Q: The target is the bacterial large ribosomal subunit protein uL23: MKNPRDIIIKPIITERSMADAEEKKFTFKVDKRANKIEIKNAVEVIFGVEVEKVSTMNMKGKLKRTGRFVGRRSDWKKAIVKLTPGSKGIQFFEGV

The starting design is an 85-residue minibinder: SEEDERKILFLQSLIANHLAYAKKYRKAKKAGASFKEIRKIIRAGREAERKIGKKYGMEGRTYTKEEEKELEEEDEEEEKKKKNQ

Structure prediction before any mutation:
Amino acid sequence: MKNPRDIIIKPIITERSMADAEEKKFTFKVDKRANKIEIKNAVEVIFGVEVEKVSTMNMKGKLKRTGRFVGRRSDWKKAIVKLTPGSKGIQFFEGV
Amino acid sequence: SEEDERKILFLQSLIANHLAYAKKYRKAKKAGASFKEIRKIIRAGREAERKIGKKYGMEGRTYTKEEEKELEEEDEEEEKKKKNQ
């Protein structure tokens, strides 16, 4: 089993993810190899919350031109995590 | 280990930062803030993540210049879709 801290890389900040927070939805960059069950467990352990649903998307790296060579940026995985409506375990909502 | 605990605290700090800026975003939207004002809030949130990364020695996990550009392009594409609706 992978370490939770290595599964969750960082939250992603965009206008959409800022709006999603009101609905208890959070978007993370996660380990490409992680499945939904691993992501759910990692979020629950790290943040002390209860997760209702995990949605994942495999993000394909964009083509990048460097002089006469064309390469592709690394693929990565995005996870959208919705917390249960009654989750009280998120201490981070109340302080920093 | 100390490194493991530091990584967890880093992630917890990032989510707290995200929630703080989400609150600012929500208030600004209710006040009728322009797209430019909203973009400033989002950029400030990402900059605050860089500072947290520096604090915990986790700068490699924060936004690269290229990542930030891609995220801003996504926000701009969404704004264009709103105008076309």

Where do they meet?

A: All structures and outcomes here are predicted from models of the complex, not measured. The binder's first helix lies across a hydrophobic patch that includes target Pro11, Phe26, Phe28 and Phe47. Its second helix and the following loop meet the target stretch from Ile8 to Glu15, and its acidic third helix faces several target lysines and arginines.

Q: Each mutant is compared with its parent, the best design so far. What does I15L do in the first helix?

A: Binder Ile15 rests against target Pro11, Phe28 and Phe47. Predicted affinity holds steady, so the parent stays. Leucine keeps Phe47 and trades the others for Phe26, apparently an even exchange.

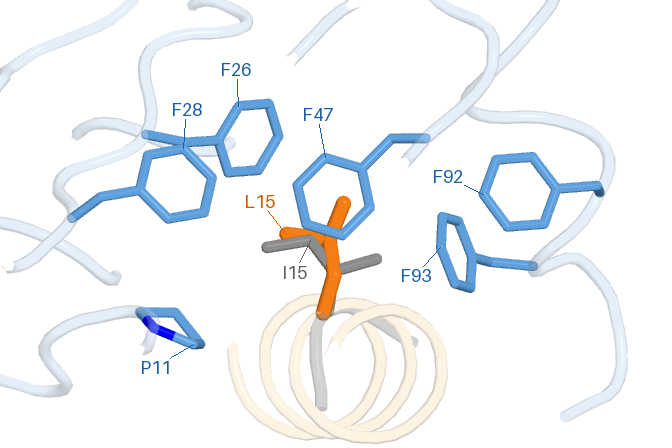
I15L near target Pro11, Phe26, Phe28 and Phe47, with the old side chain gray, the new one orange and target residues blue. In every panel, a dashed line is a polar contact in that particular model; the text follows the consensus of the predictions, so the two can differ.

Q: And R26S, farther along that helix?

A: Binder Arg26 lies against target Glu22. The predicted effect is neutral, and the edit is not kept. Serine hydrogen-bonds to the same glutamate, which may make up for the lost contact.

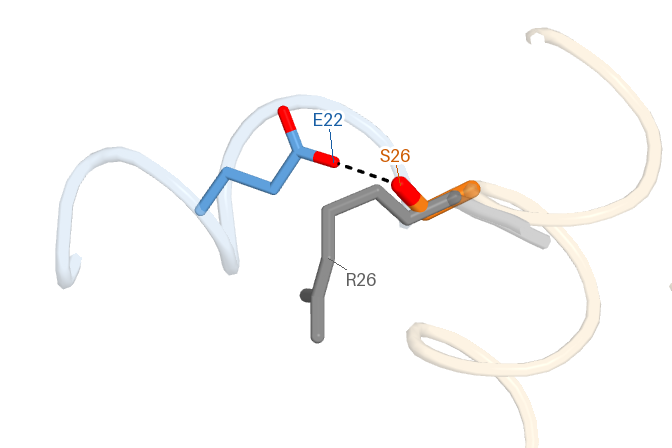
R26S beside target Glu22.

Q: What about D75E+E78W in the third helix?

A: Binder Asp75 hydrogen-bonds to the backbone of target Glu15, and binder Glu78 forms a salt bridge with target Arg16. The mutant ties in the prediction and is set aside. Glu75 now touches target Thr14 and Trp78 covers target Glu15 and Arg16, so surface contact may offset the lost polar bonds.

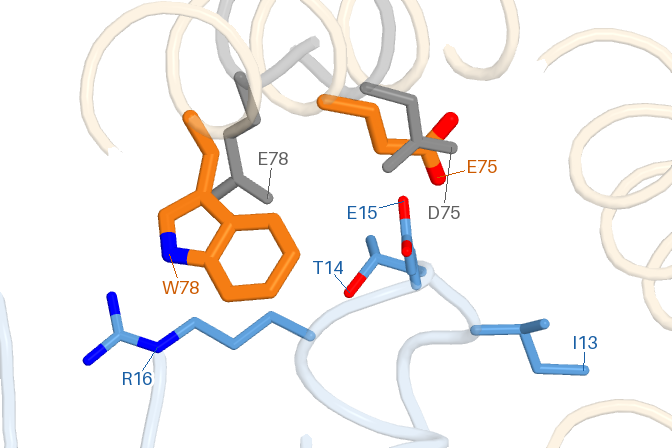
D75E+E78W with target Thr14, Glu15 and Arg16.

Q: Does E74Q, in the same helix, matter?

A: Binder Glu74 only grazes target Thr14. The modelled interaction is unchanged, as is the parent. Glutamine finds no lasting partner, suggesting that this charge contributes little here.

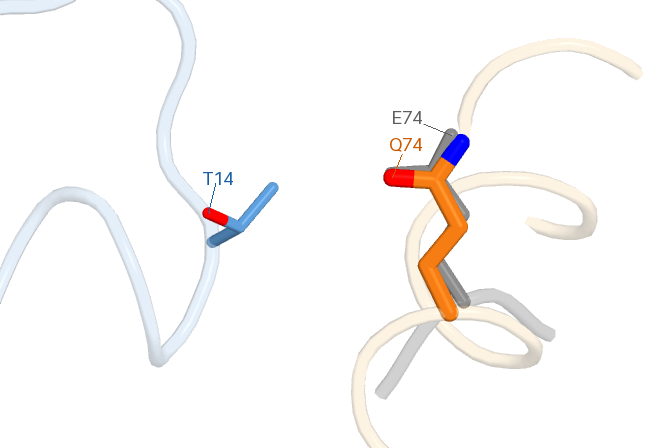
E74Q near target Thr14.

Q: How does E66Y fare?

A: Binder Glu66, early in the third helix, pairs with the charge of target Arg73. Predicted affinity is about the same, so glutamate stays. Tyrosine leans on that arginine, a common partner for aromatic rings, and may stand in for the salt bridge.

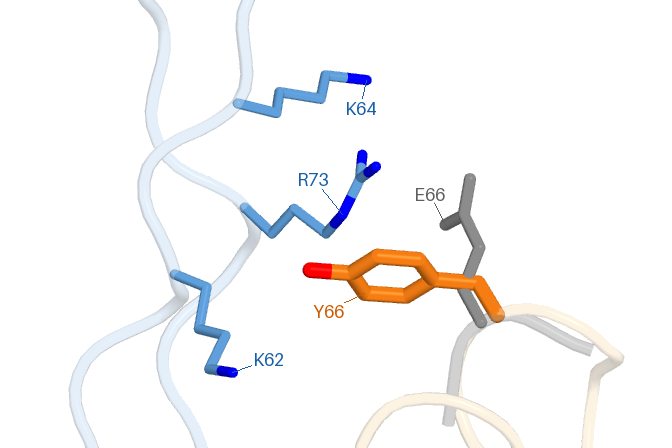
E66Y with target Lys62, Lys64 and Arg73.

Q: What happens with L14S in the first helix?

A: Binder Leu14 touches target Lys10 and Pro11. Predicted affinity rises, and this mutant becomes the parent. Serine retains Pro11, while binder Phe10 reaches target Lys10 and binder Glu49 shifts from target Ile13 to Pro11. A smaller side chain may let its neighbours settle more comfortably.

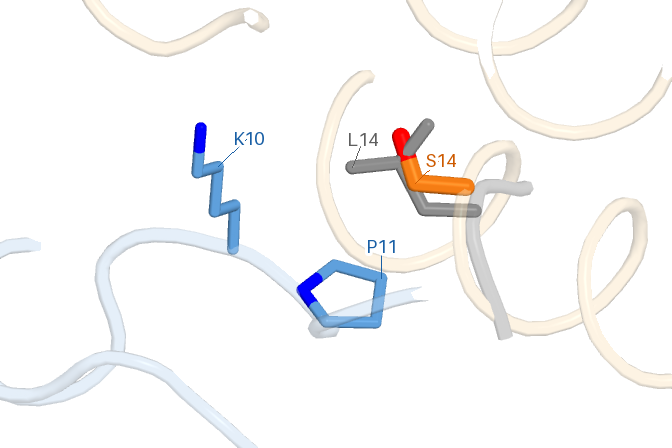
L14S beside target Lys10 and Pro11.

Q: With Ser14 in place, what does I38Y do?

A: Binder Ile38, in the second helix, contacts target Glu15. The prediction comes out level, and isoleucine remains. Tyrosine hardly reaches Glu15 and binder Lys29 loses its salt bridge there, but binder Glu73 gains one with target Lys62, perhaps compensating.

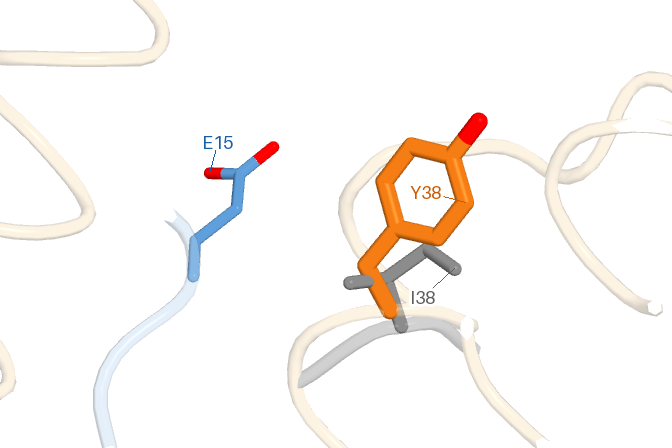
I38Y near target Glu15.

Q: And D4N, near the binder's amino terminus?

A: Binder Asp4 makes a salt bridge with target Arg5. Predicted affinity hardly moves, so the edit is dropped. Asparagine still touches Arg5 and hydrogen-bonds to it, suggesting that a neutral polar partner is enough.

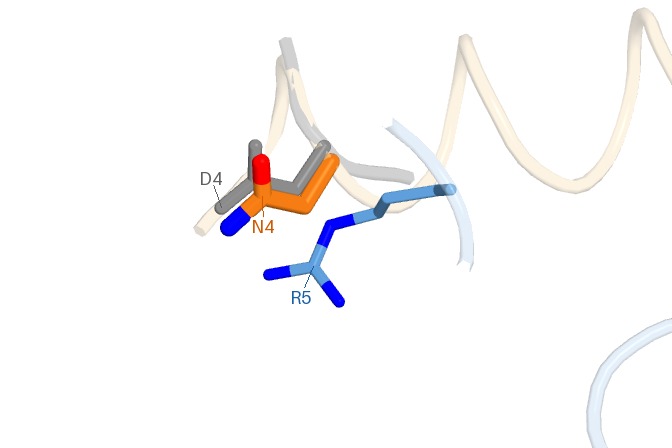
D4N beside target Arg5.

Q: What about I42M in the second helix?

A: Binder Ile42 sits against target Ile13, Thr14 and Glu15. The predicted effect is neutral, and the parent stands. Methionine gives up Ile13 and reaches target Met18, seemingly moving the contact without improving it.

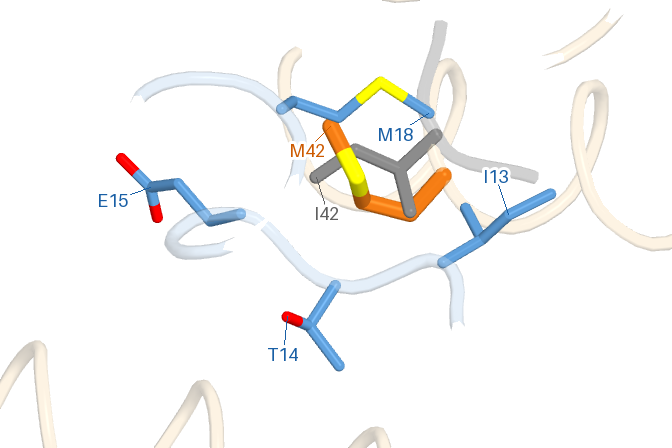
I42M among target Ile13, Thr14, Glu15 and Met18.

Q: How does K7T+Q12V do in the first helix?

A: Binder Lys7 touches target Arg5 and forms a salt bridge with Asp6, while binder Gln12 hydrogen-bonds to the backbone of target Ile46. The modelled interaction is about as strong as before, and neither edit is kept. Thr7 retains only Arg5, and Val12 meets target Phe47 and Phe92. Hydrophobic contact may balance the polar losses.

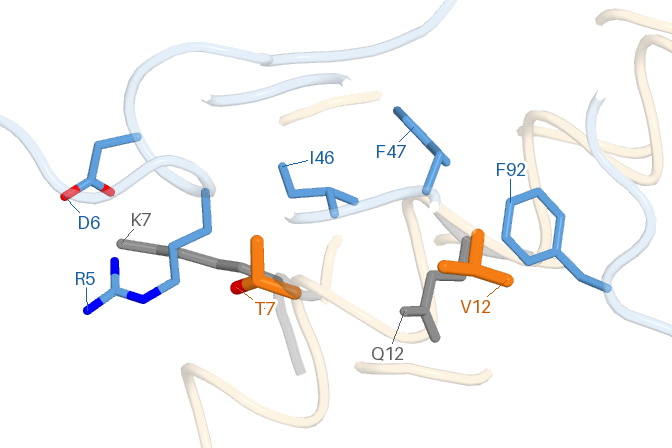
K7T+Q12V with target Arg5, Asp6, Ile46, Phe47 and Phe92.

Q: What comes of H18Q+Y63N?

A: In the binder's first helix, His18 contacts target Ile13, Ser17 and Phe26. In its loop, Tyr63 touches target Lys10 and hydrogen-bonds to the backbone of Pro11 and Ile13. The prediction is a tie, leaving the parent in place. Gln18 bonds to target Ser17 and the Ile12 backbone, and Asn63 to target Lys10, so new hydrogen bonds plausibly replace what is lost.

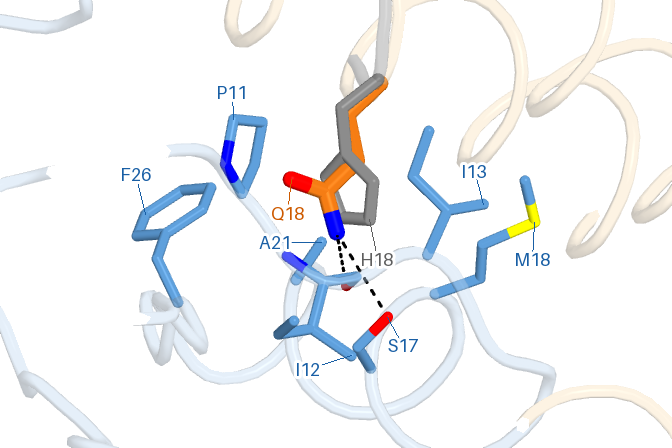
H18Q near target Ile12, Ile13, Ser17 and Phe26.

Q: And Y25I+R26N, late in the first helix?

A: Binder Tyr25 spans target Glu15, Met18 and Ala19 and hydrogen-bonds to Glu15, while binder Arg26 meets target Glu22. The modelled interaction gets weaker, and the pair is discarded. Ile25 reaches only Met18, and Asn26 just brushes Glu22. Reduced coverage of this target helix is a likely cause. Since R26S is tolerated, suspicion falls on Y25I, though neither edit is tested alone.

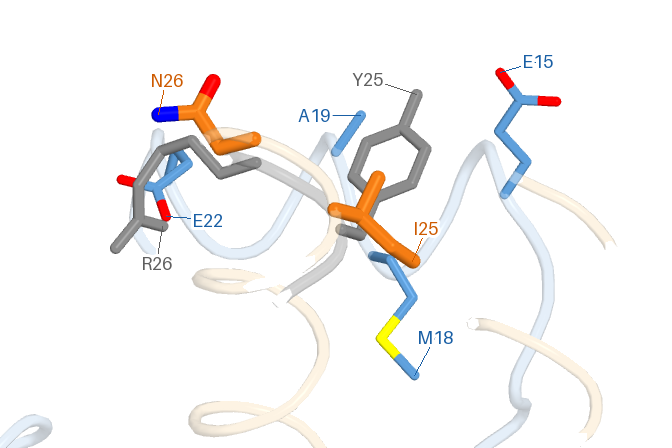
Y25I+R26N with target Glu15, Met18, Ala19 and Glu22.

Q: What does Y25F do by itself?

A: It removes the hydroxyl through which binder Tyr25 bonds to target Glu15. Predicted affinity is essentially unchanged, and tyrosine stays. Phenylalanine still covers target Glu15, Met18 and Ala19, which suggests that the ring matters more than the hydrogen bond.

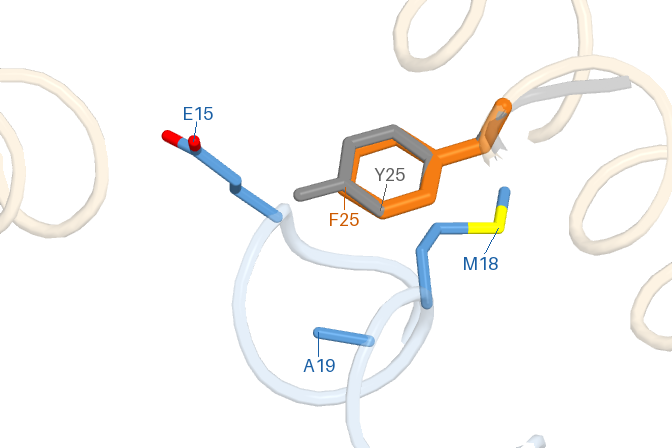
Y25F beside target Glu15, Met18 and Ala19.

Q: How about H18F+I42L?

A: Binder His18 touches target Ile13, Ser17 and Phe26, and binder Ile42 lies along target Ile13 to Glu15. This mutant comes out ahead in the prediction, and both edits enter the parent. Phe18 nestles among target Pro11, Ser17, Met18 and Phe26, while Leu42 keeps the same partners as isoleucine. A nonpolar ring may suit that largely hydrophobic pocket better than histidine, but the gain cannot be assigned to either edit alone.

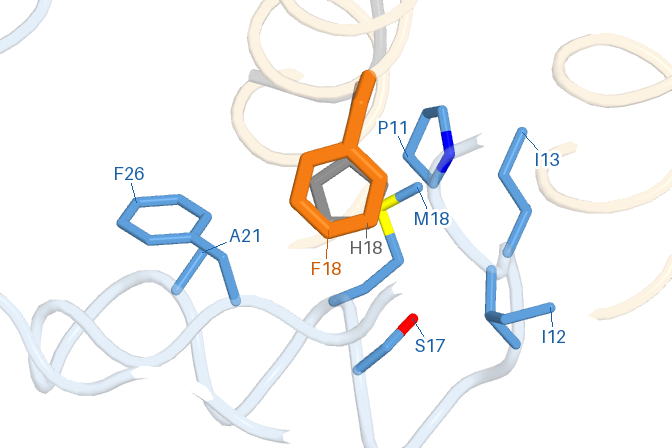
H18F among target Pro11, Ser17, Met18 and Phe26.

Q: What happens with G45W in the second helix?

A: Binder Gly45 makes only glancing contact with target Ile13. Predicted affinity falls sharply, so glycine stays. Tryptophan reaches target Ile13 and Met18, but binder Phe10 loses target Lys10, and binder Leu11 loses target Arg5 and Ile9. The bulky ring probably acts as a wedge, disturbing the seating of the first helix.

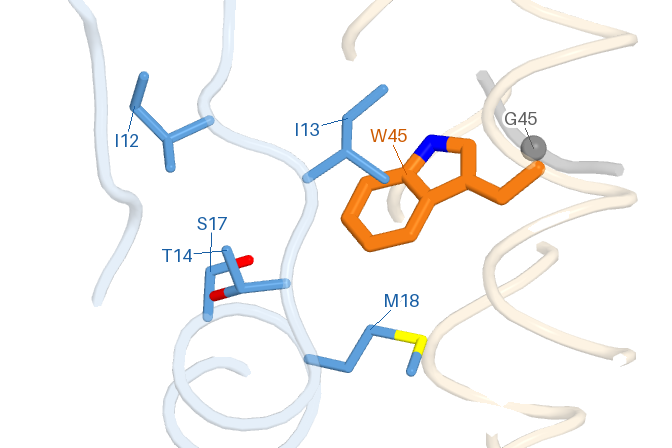
G45W near target Ile13, Ser17 and Met18.

Q: And I8T in the first helix?

A: The binder's Ile8 rests against target Arg5. The modelled interaction gets stronger, and Thr8 is carried forward. Threonine hydrogen-bonds to Arg5, while binder Asp4 exchanges its salt bridge with that arginine for a hydrogen bond to target Asn3. A hydroxyl likely suits this polar edge better than a hydrocarbon. New salt bridges from the binder's third helix to target Lys62 and Arg73 may also contribute.

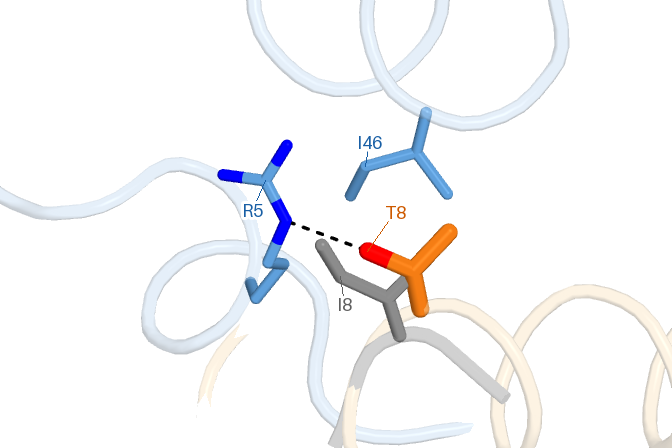
I8T with target Arg5 and Ile46.

Q: What does D75N do in the third helix?

A: Binder Asp75 touches target Thr14 and hydrogen-bonds to the Glu15 backbone. The predicted effect is negative, so aspartate remains. Asparagine loses both interactions and merely skims Glu15. A carboxylate is probably the better partner for that backbone. D75E+E78W also loses the bond, without a predicted cost, but it retains the charge at 75 and the Thr14 contact and adds a tryptophan.

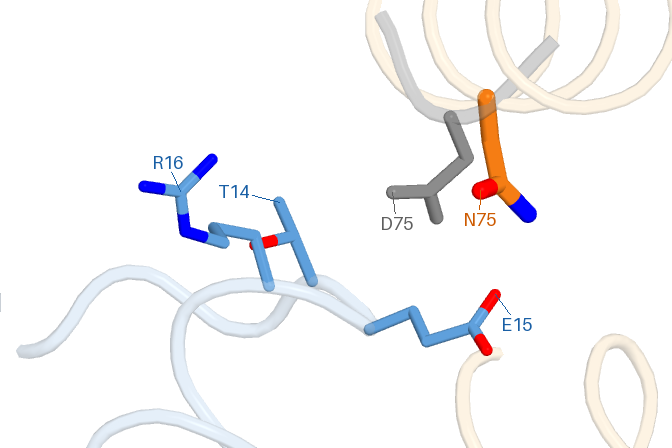
D75N near target Thr14, Glu15 and Arg16.

Q: How does I15L+R61K fare?

A: Binder Ile15 now contacts target Phe28 and Phe47. In the binder's loop, Arg61 hydrogen-bonds to the backbone of target Arg5, Ile8 and Ile9 and pairs with Asp6. The mutant draws level in the prediction and is not adopted. Leu15 meets target Phe47, Ile90 and Phe93. Lys61 loses the bonds to Ile8, Ile9 and Asp6, but keeps the one to Arg5 and its own backbone bond to target Lys10. Those may suffice, or the leucine may mask a loss.

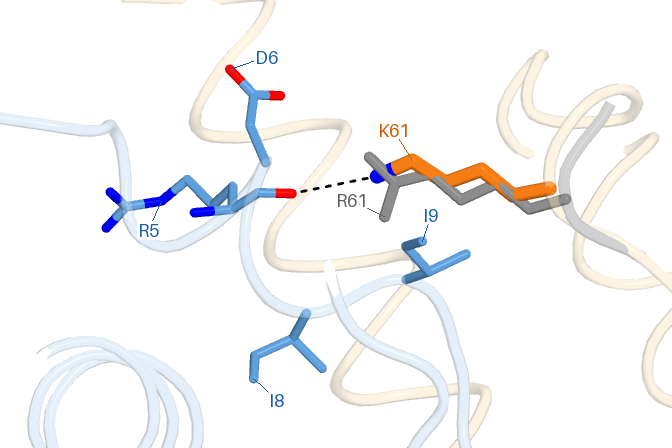
R61K with target Arg5, Asp6, Ile8 and Ile9.

Q: What about L11S in the first helix?

A: Binder Leu11 fits among target Arg5, Ile8, Ile46 and Phe47. Predicted affinity stays about the same, and the parent is retained. Serine keeps only Phe47, and the contacts do not explain why that loss is tolerated.

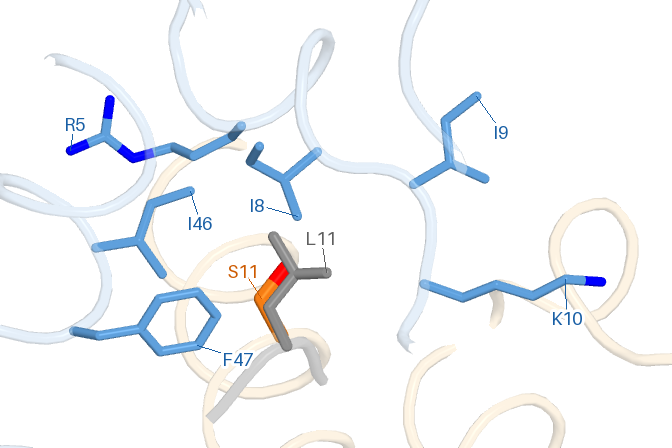
L11S among target Arg5, Ile8, Ile46 and Phe47.

Q: Which design is best overall?

A: The one carrying I8T+L14S+H18F+I42L, which comes out far ahead of the start in the prediction and has a confidently modelled interface. Its sequence is: SEEDERKTLFLQSSIANFLAYAKKYRKAKKAGASFKEIRKILRAGREAERKIGKKYGMEGRTYTKEEEKELEEEDEEEEKKKKNQ

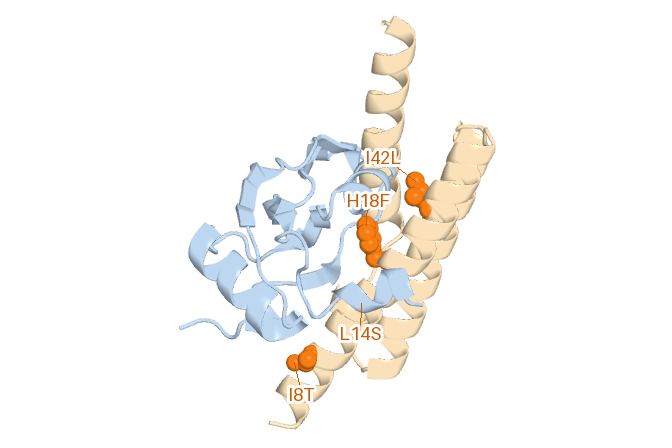
The final complex, with the target pale blue, the binder pale orange and the side chains of I8T+L14S+H18F+I42L as orange spheres.

Q: What does this target want from a binder?

A: The predictions favor a first helix that is hydrophobic over the target's aromatic patch and polar at its edge. On the binder, that means threonine at 8 facing target Arg5, a small serine at 14 beside target Pro11, and isoleucine or leucine at 15. Phenylalanine at 18 is favored together with leucine at 42, and an aromatic ring at 25 appears useful for covering target Glu15, Met18 and Ala19.

Beyond that helix, binder Arg61, Thr62 and Tyr63 hydrogen-bond along the target chain, though the polar replacements tried at 61 and 63 are tolerated in paired edits. The acidic third helix complements the target's basic residues, with aspartate preferred over asparagine at 75.

The models argue against bulk at 45, against shortening 25 and 26 together, and against neutralizing Asp75. Individual salt bridges at the rim look replaceable, and a larger side chain can lower predicted affinity even while it gains contacts of its own.